# Fitting a minibinder to a HigB family toxin

The surface covered by this 90-residue minibinder combines helices, strands and loops, with charged side chains scattered among aliphatic and aromatic ones. It belongs to a HigB family toxin from a type II toxin-antitoxin system of Alphaproteobacteria. All structures and binding changes here are computed predictions, not laboratory measurements.

Target sequence: MGTCCLRSCVRSLAPSVERWYALVKAANWTSTGDVQKAAPRAKVLNSERVRFEIAGGDFRLVAAFDFRRQIAFVKFVGTHAEYDRIDALTVSHF

Starting binder: ESNEKKVDKYLKLALNASPKDQIRLAKKLHEYTVKDAKELGYDDDVLKEIEKRWNGFKEVAKNPKDKNYPLKLMKQIQPMFVVFMRRKNQ

Backbone model:
Amino acid sequence: MGTCCLRSCVRSLAPSVERWYALVKAANWTSTGDVQKAAPRAKVLNSERVRFEIAGGDFRLVAAFDFRRQIAFVKFVGTHAEYDRIDALTVSHF
Amino acid sequence: ESNEKKVDKYLKLALNASPKDQIRLAKKLHEYTVKDAKELGYDDDVLKEIEKRWNGFKEVAKNPKDKNYPLKLMKQIQPMFVVFMRRKNQ
């Protein structure tokens, strides 16, 4: 019924991930509450993990934050459909 | 050019590359990520975590004849994205 051309969606993904990276790199966040304030459309999953909407909402990015060390690891990037099939609290693609 | 800028550069290049360039670019991303982490004073636990992600990428890169090789490489690039938030003066 509704379709998104995968090639078109993929082309918008890289700039969106780059913007996400720049946002997080410049941030001085100390908790998921800080993340939520700065990214109101993001969803806090637990004390470490936040799910972001990227590429106009076509993709999901899950990051795990270590606020004490001030580091964020990307745990998942995928389409909305792919996200529905994973466990966002435990996913790690390595 | 600083290690931070090198990480930014190779992150962008690797995201936008085809599989034939991704191995070389991912290696550079890894090398500068390690250098940047050391410069920022991150400990061995963080360095080991970064190494695990590089090793995961290398395992996929060993199988270029895999039917799903381009997709598998792209999926293994994602965990190599480590964001260091420590560097801004507050």

Each step mutates the working design, meaning the best binder so far, and is compared with it. Residues belong to the binder unless identified as the target's.

## The first helix

Q: Would you expect p.Leu15Lys to help this binder engage the target?

A: No, it is predicted to hinder engagement. Leu15 rests against target Val17 and Glu18, whereas lysine meets target Ala14 instead, and Asn16 loses its hydrogen bond to target Glu18. A nonpolar side chain probably suits this spot better, despite the acid nearby. Leucine stays.

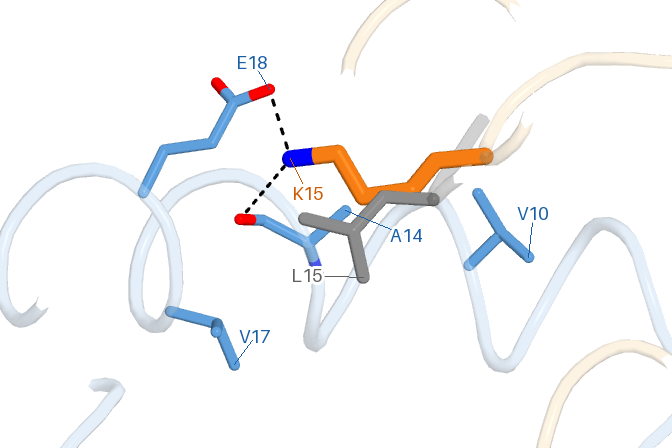
p.Leu15Lys beside target Ala14, Val17 and Glu18, with the old side chain gray, the new one orange and target residues blue. In every panel, a dashed line is a polar contact in that particular model; the text goes by what most predictions agree on, which may be fewer bonds.

Q: What is the predicted binding consequence of p.Leu15Ile?

A: None. Isoleucine preserves the contacts with target Val17 and Glu18 and adds target Ala14. This fits a preference for nonpolar packing here, but gives no reason to replace leucine.

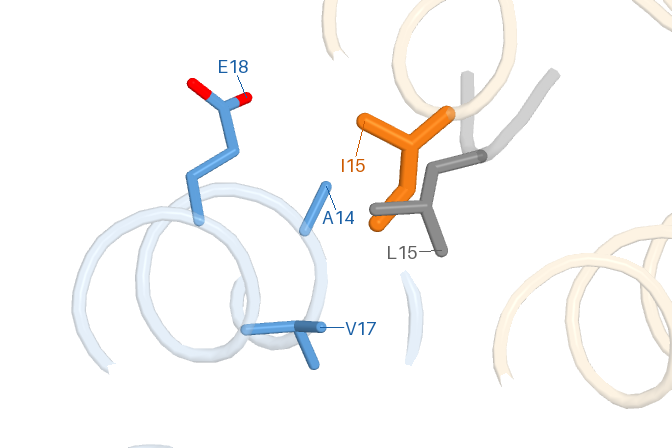
p.Leu15Ile beside target Ala14, Val17 and Glu18.

## The strand, fourth helix and tail

Q: I need a binder at least as good as the working design. Does p.Val82Asp with p.Arg86Tyr clear that bar?

A: Yes, it is predicted to match it. In the strand, Asp82 keeps valine's contact with target Phe73 but loses target Ile71. In the following loop, position 86 trades a hydrogen bond to the backbone of target Arg69 for packing against target Gln70. New contacts elsewhere may offset the losses. Neither mutation is kept.

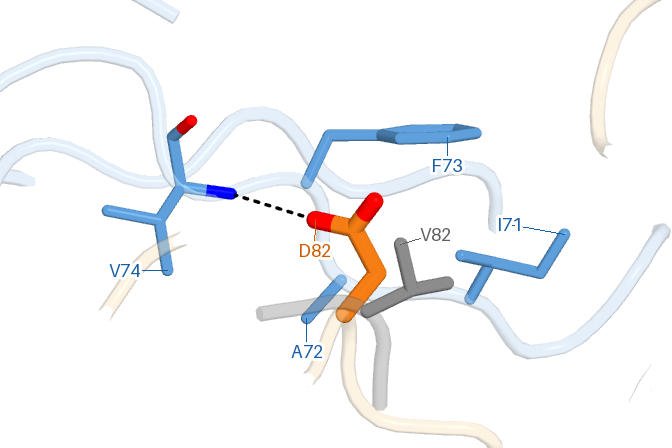
p.Val82Asp beside target Ile71, Ala72, Phe73 and Val74.

Q: Should p.Lys75Arg be considered a downgrade from the working design?

A: No, the prediction is essentially a lateral move. Lys75, in the fourth helix, only grazes target Glu82 and His93. Arginine forms a salt bridge with that glutamate, while Arg86 loses its hydrogen bond to target Arg69, perhaps cancelling the benefit. The mutation is set aside.

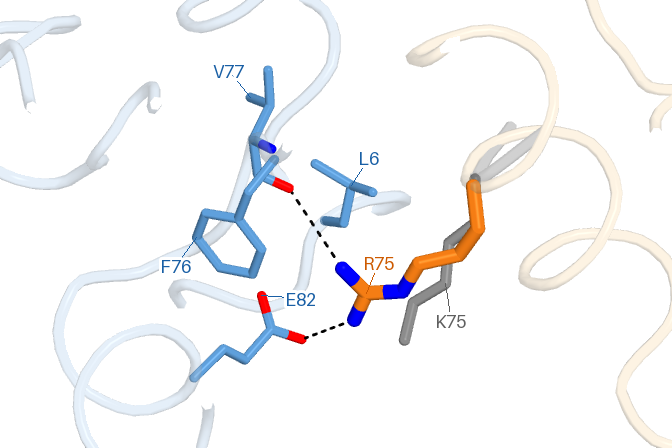
p.Lys75Arg near target Phe76, Val77 and Glu82.

Q: Might the p.Gln90Asn variant be expected to bind more poorly?

A: No; predicted binding is similar. Neither amide makes lasting contact with the target from the tip of the tail, so shortening it probably matters little. Glutamine stays.

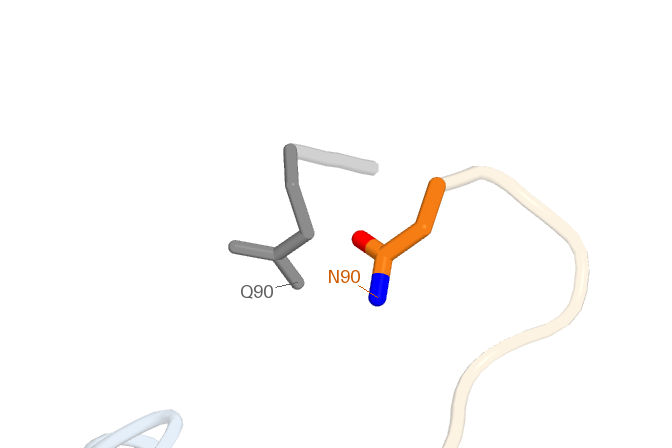
p.Gln90Asn, with the old binder laid onto the new pose and no target residue close enough to draw.

Q: Would you expect p.Val7Asp with p.Pro79Trp to help engagement?

A: No, modelled engagement seems unaffected. In the first helix, Val7 merely brushes target Tyr21; Asp7 gains a salt bridge to target Lys25 as Glu4 loses its own. In the fourth helix, Pro79 lies against target His93 and Phe94, whereas tryptophan meets target Val74 and His93. Contacts seem largely exchanged, and neither mutation is kept.

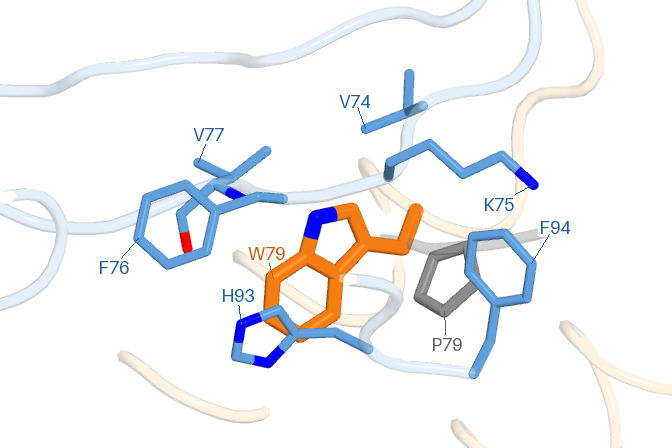
p.Pro79Trp among target Val74, Lys75, Phe76, His93 and Phe94.

Q: What is the predicted binding consequence of p.Pro79Leu?

A: Improvement. Leucine gives up target Phe94 but retains target His93 and reaches the target's strand at Val74, Lys75 and Phe76. Neighbouring Gln78 also gains target Leu13 and Val17. Better nonpolar packing is a likely cause, and removing proline may ease the helix backbone. Leu79 joins the working design.

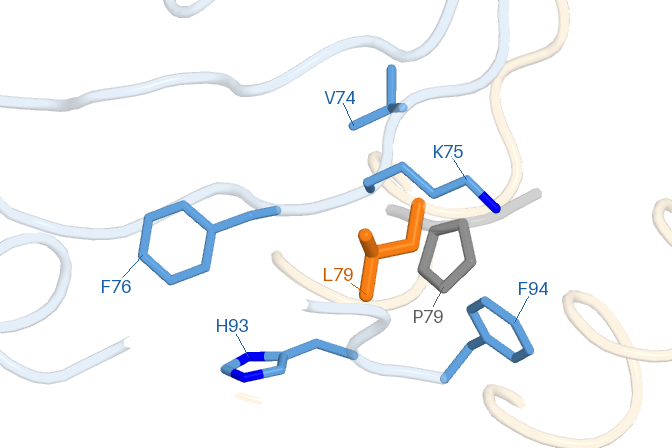
p.Pro79Leu among target Val74, Lys75, Phe76, His93 and Phe94.

Q: The bar is to equal the working design. Does p.Gln78Ile clear it?

A: Yes, and it is predicted to surpass it. Glutamine places a polar amide among target Leu13, Val17 and Val77. Isoleucine touches only the valines, but its hydrocarbon plausibly suits them better, since burying an unpaired amide is costly. Leu71 also gains contact with target Phe59. Ile78 is carried forward.

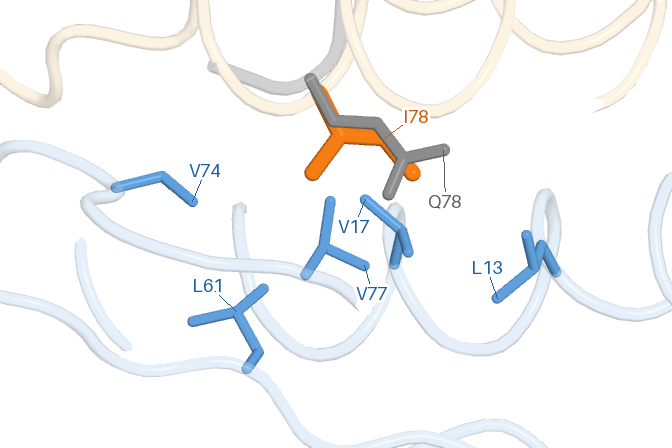
p.Gln78Ile among target Leu13, Val17, Leu61, Val74 and Val77.

Q: Should we count p.Arg87Tyr as a downgrade?

A: No, it is computed to be a sideways move. Neither residue holds a steady target contact from the tail in this comparison, and Asp8 stops packing against target Tyr21 without evident cost. Arginine stays.

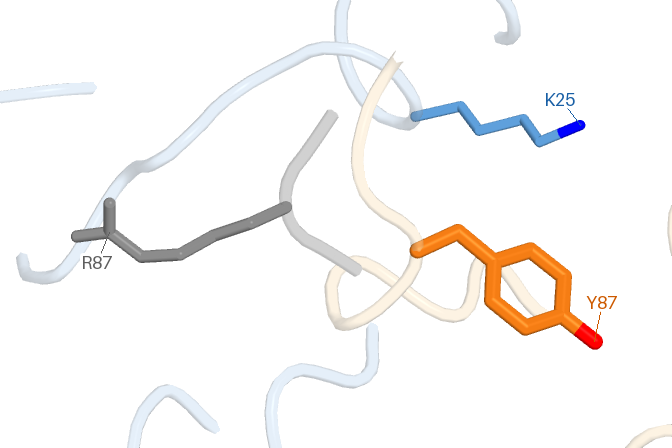
p.Arg87Tyr near target Lys25, with the old binder laid onto the new pose.

## The fourth helix and the loops

Q: Might p.Tyr42Asn with p.Lys75Ile be expected to weaken binding?

A: No; this variant is predicted to bind better. Loop residue Tyr42 lies against target Arg69 and Ile71 and hydrogen-bonds to that arginine's backbone, while asparagine scarcely reaches either. Ile75 keeps lysine's packing against target Val77 but gives up the salt bridge it now makes with target Glu82.

These local losses do not explain the gain, which may come from a resettled interface. Although Asp45 loses its salt bridge to target Arg69, Val46 now meets that residue, and Phe81 gains contact with target Tyr21 and a backbone hydrogen bond with target Val74. Both mutations are kept, and neither can be credited alone.

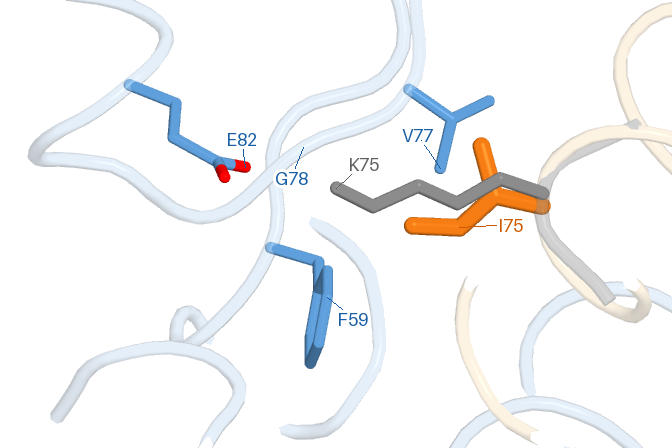
p.Lys75Ile near target Phe59, Val77, Gly78 and Glu82.

Q: Would you expect p.Leu79Tyr to help the binder engage?

A: No, predicted engagement is about the same. Tyrosine keeps leucine's partners, adds target Val77 and Phe94, and hydrogen-bonds to the backbone of target Val77 and His93. However, Met74 leaves target Val10, and Phe81 loses its backbone bond to target Val74. The ring may gain locally at its neighbours' expense. Leucine stays.

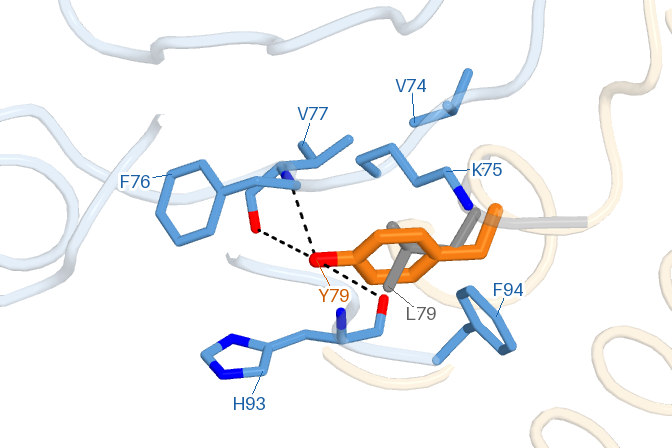
p.Leu79Tyr among target Val74, Phe76, Val77, His93 and Phe94.

Q: What binding change is predicted for p.Asn68Val?

A: None. Asn68 leans on target Leu6 from a loop, and valine hardly reaches it, suggesting that this contact contributes little. Asparagine remains.

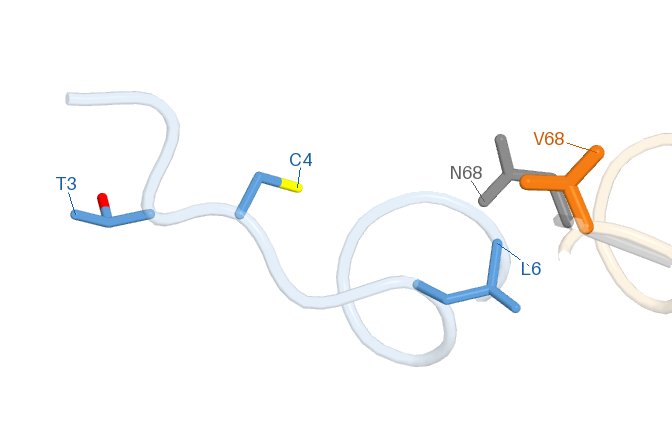
p.Asn68Val near target Thr3, Cys4 and Leu6.

## The helical face and the interface rim

Q: I need something no worse than the working design. Does p.Lys12Tyr with p.Phe81Val qualify?

A: Yes, the two are predicted to be level. In the first helix, Tyr12 lies against target Glu18 as lysine does. Just before the strand, Val81 keeps target Tyr21, loses target Val17, and packs against target Val74 instead of bonding to its backbone. Added packing by Ile78 and Val83 may compensate. Neither mutation is adopted.

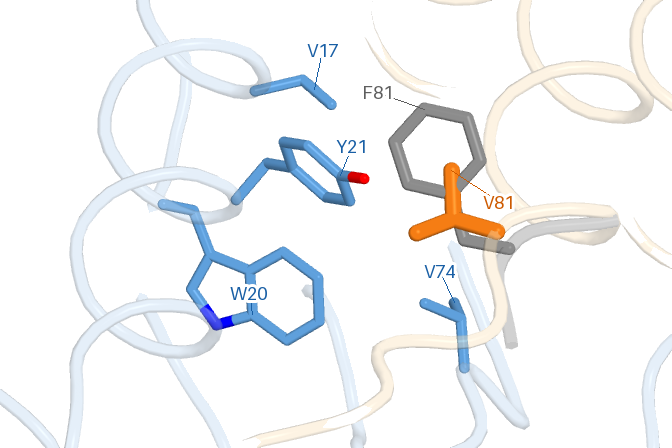
p.Phe81Val among target Val17, Trp20, Tyr21 and Val74.

Q: We would like to know whether p.Leu71Gln with p.Arg86Thr is a downgrade.

A: Yes, a predicted downgrade. Leu71, in the fourth helix, touches target Val10 and Phe59; glutamine keeps only the valine. Arg86 by now shares backbone hydrogen bonds with target Lys25 and Ala27 and rests on target Asn28, whereas threonine sits against target Gln70. Phe81 also loses target Tyr21 and its bond to target Val74. Poorer nonpolar packing, a displaced loop or both could be responsible. The pair is dropped.

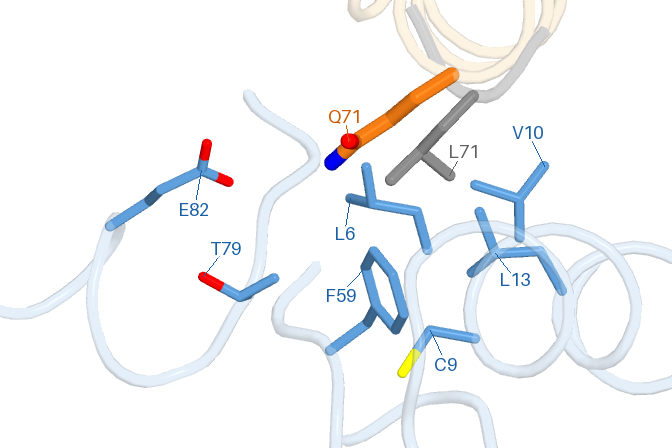
p.Leu71Gln among target Leu6, Cys9, Val10, Leu13 and Phe59.

Q: Might the p.Asp43Thr variant bind more poorly?

A: No; similar binding is expected. This loop position loses its salt bridge with target Arg69, but Asp45 forms one, apparently standing in for it. Asp43 stays.

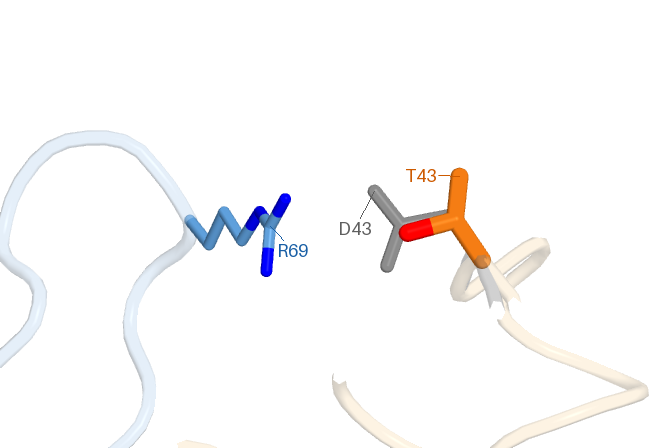
p.Asp43Thr beside target Arg69.

Q: Would you expect p.Asn16Glu to help engagement?

A: No, it seems unaffected in the prediction. Asn16, in the first helix, hydrogen-bonds to target Glu18, while glutamate packs there with a like charge. A new salt bridge from Lys12 to target Glu18 may balance the repulsion. The working design is unchanged.

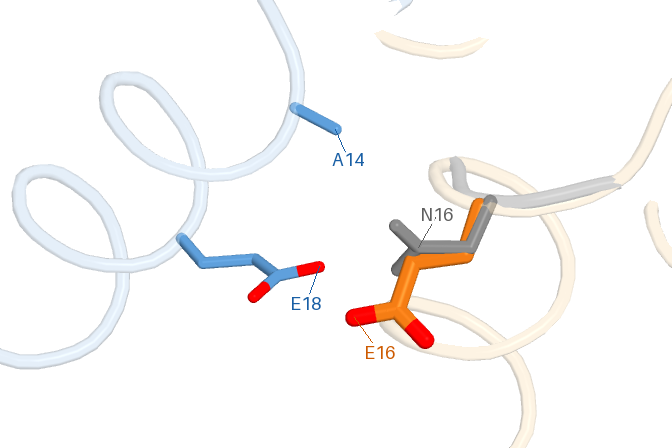
p.Asn16Glu beside target Ala14 and Glu18.

## The whole interface

The best design overall carries p.Tyr42Asn, p.Lys75Ile, p.Gln78Ile and p.Pro79Leu. It is predicted to bind far better than the start, and its interface is modelled with confidence.

Final binder: ESNEKKVDKYLKLALNASPKDQIRLAKKLHEYTVKDAKELGNDDDVLKEIEKRWNGFKEVAKNPKDKNYPLKLMIQIILMFVVFMRRKNQ

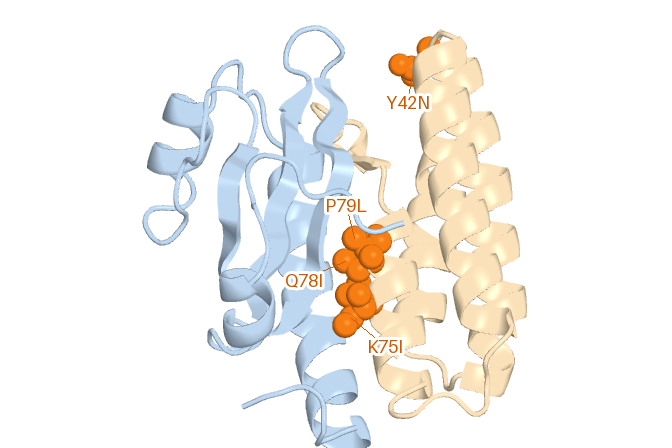
The final complex, with the target pale blue, the binder pale orange and side chains that differ from the start as orange spheres.

The predictions favor a nonpolar face on the fourth helix. The clearest cases are Ile78 against target Val17 and Val77, and Leu79 along target Val74 to Phe76, where tyrosine does about as well. Leu71 and Ile75 extend this face, though their support, like that for Asn42, comes from paired mutations.

The modelled interface also rests on the strand region, where Val83 and Met85 pack against the target and share backbone hydrogen bonds with target Ala72 and Gln70, respectively; neither position is varied here. On the first helix, leucine or isoleucine at position 15 covers target Val17, while Glu4 and Asp8 pair with target Lys25.

The predictions argue against lysine at position 15 and against combining Gln71 with Thr86, and they rank glutamine at 78 and proline at 79 below their aliphatic replacements. Rearranging salt bridges or altering the tail at positions 87 and 90 does little. What they favor most clearly is hydrocarbon placed against the target's nonpolar patch.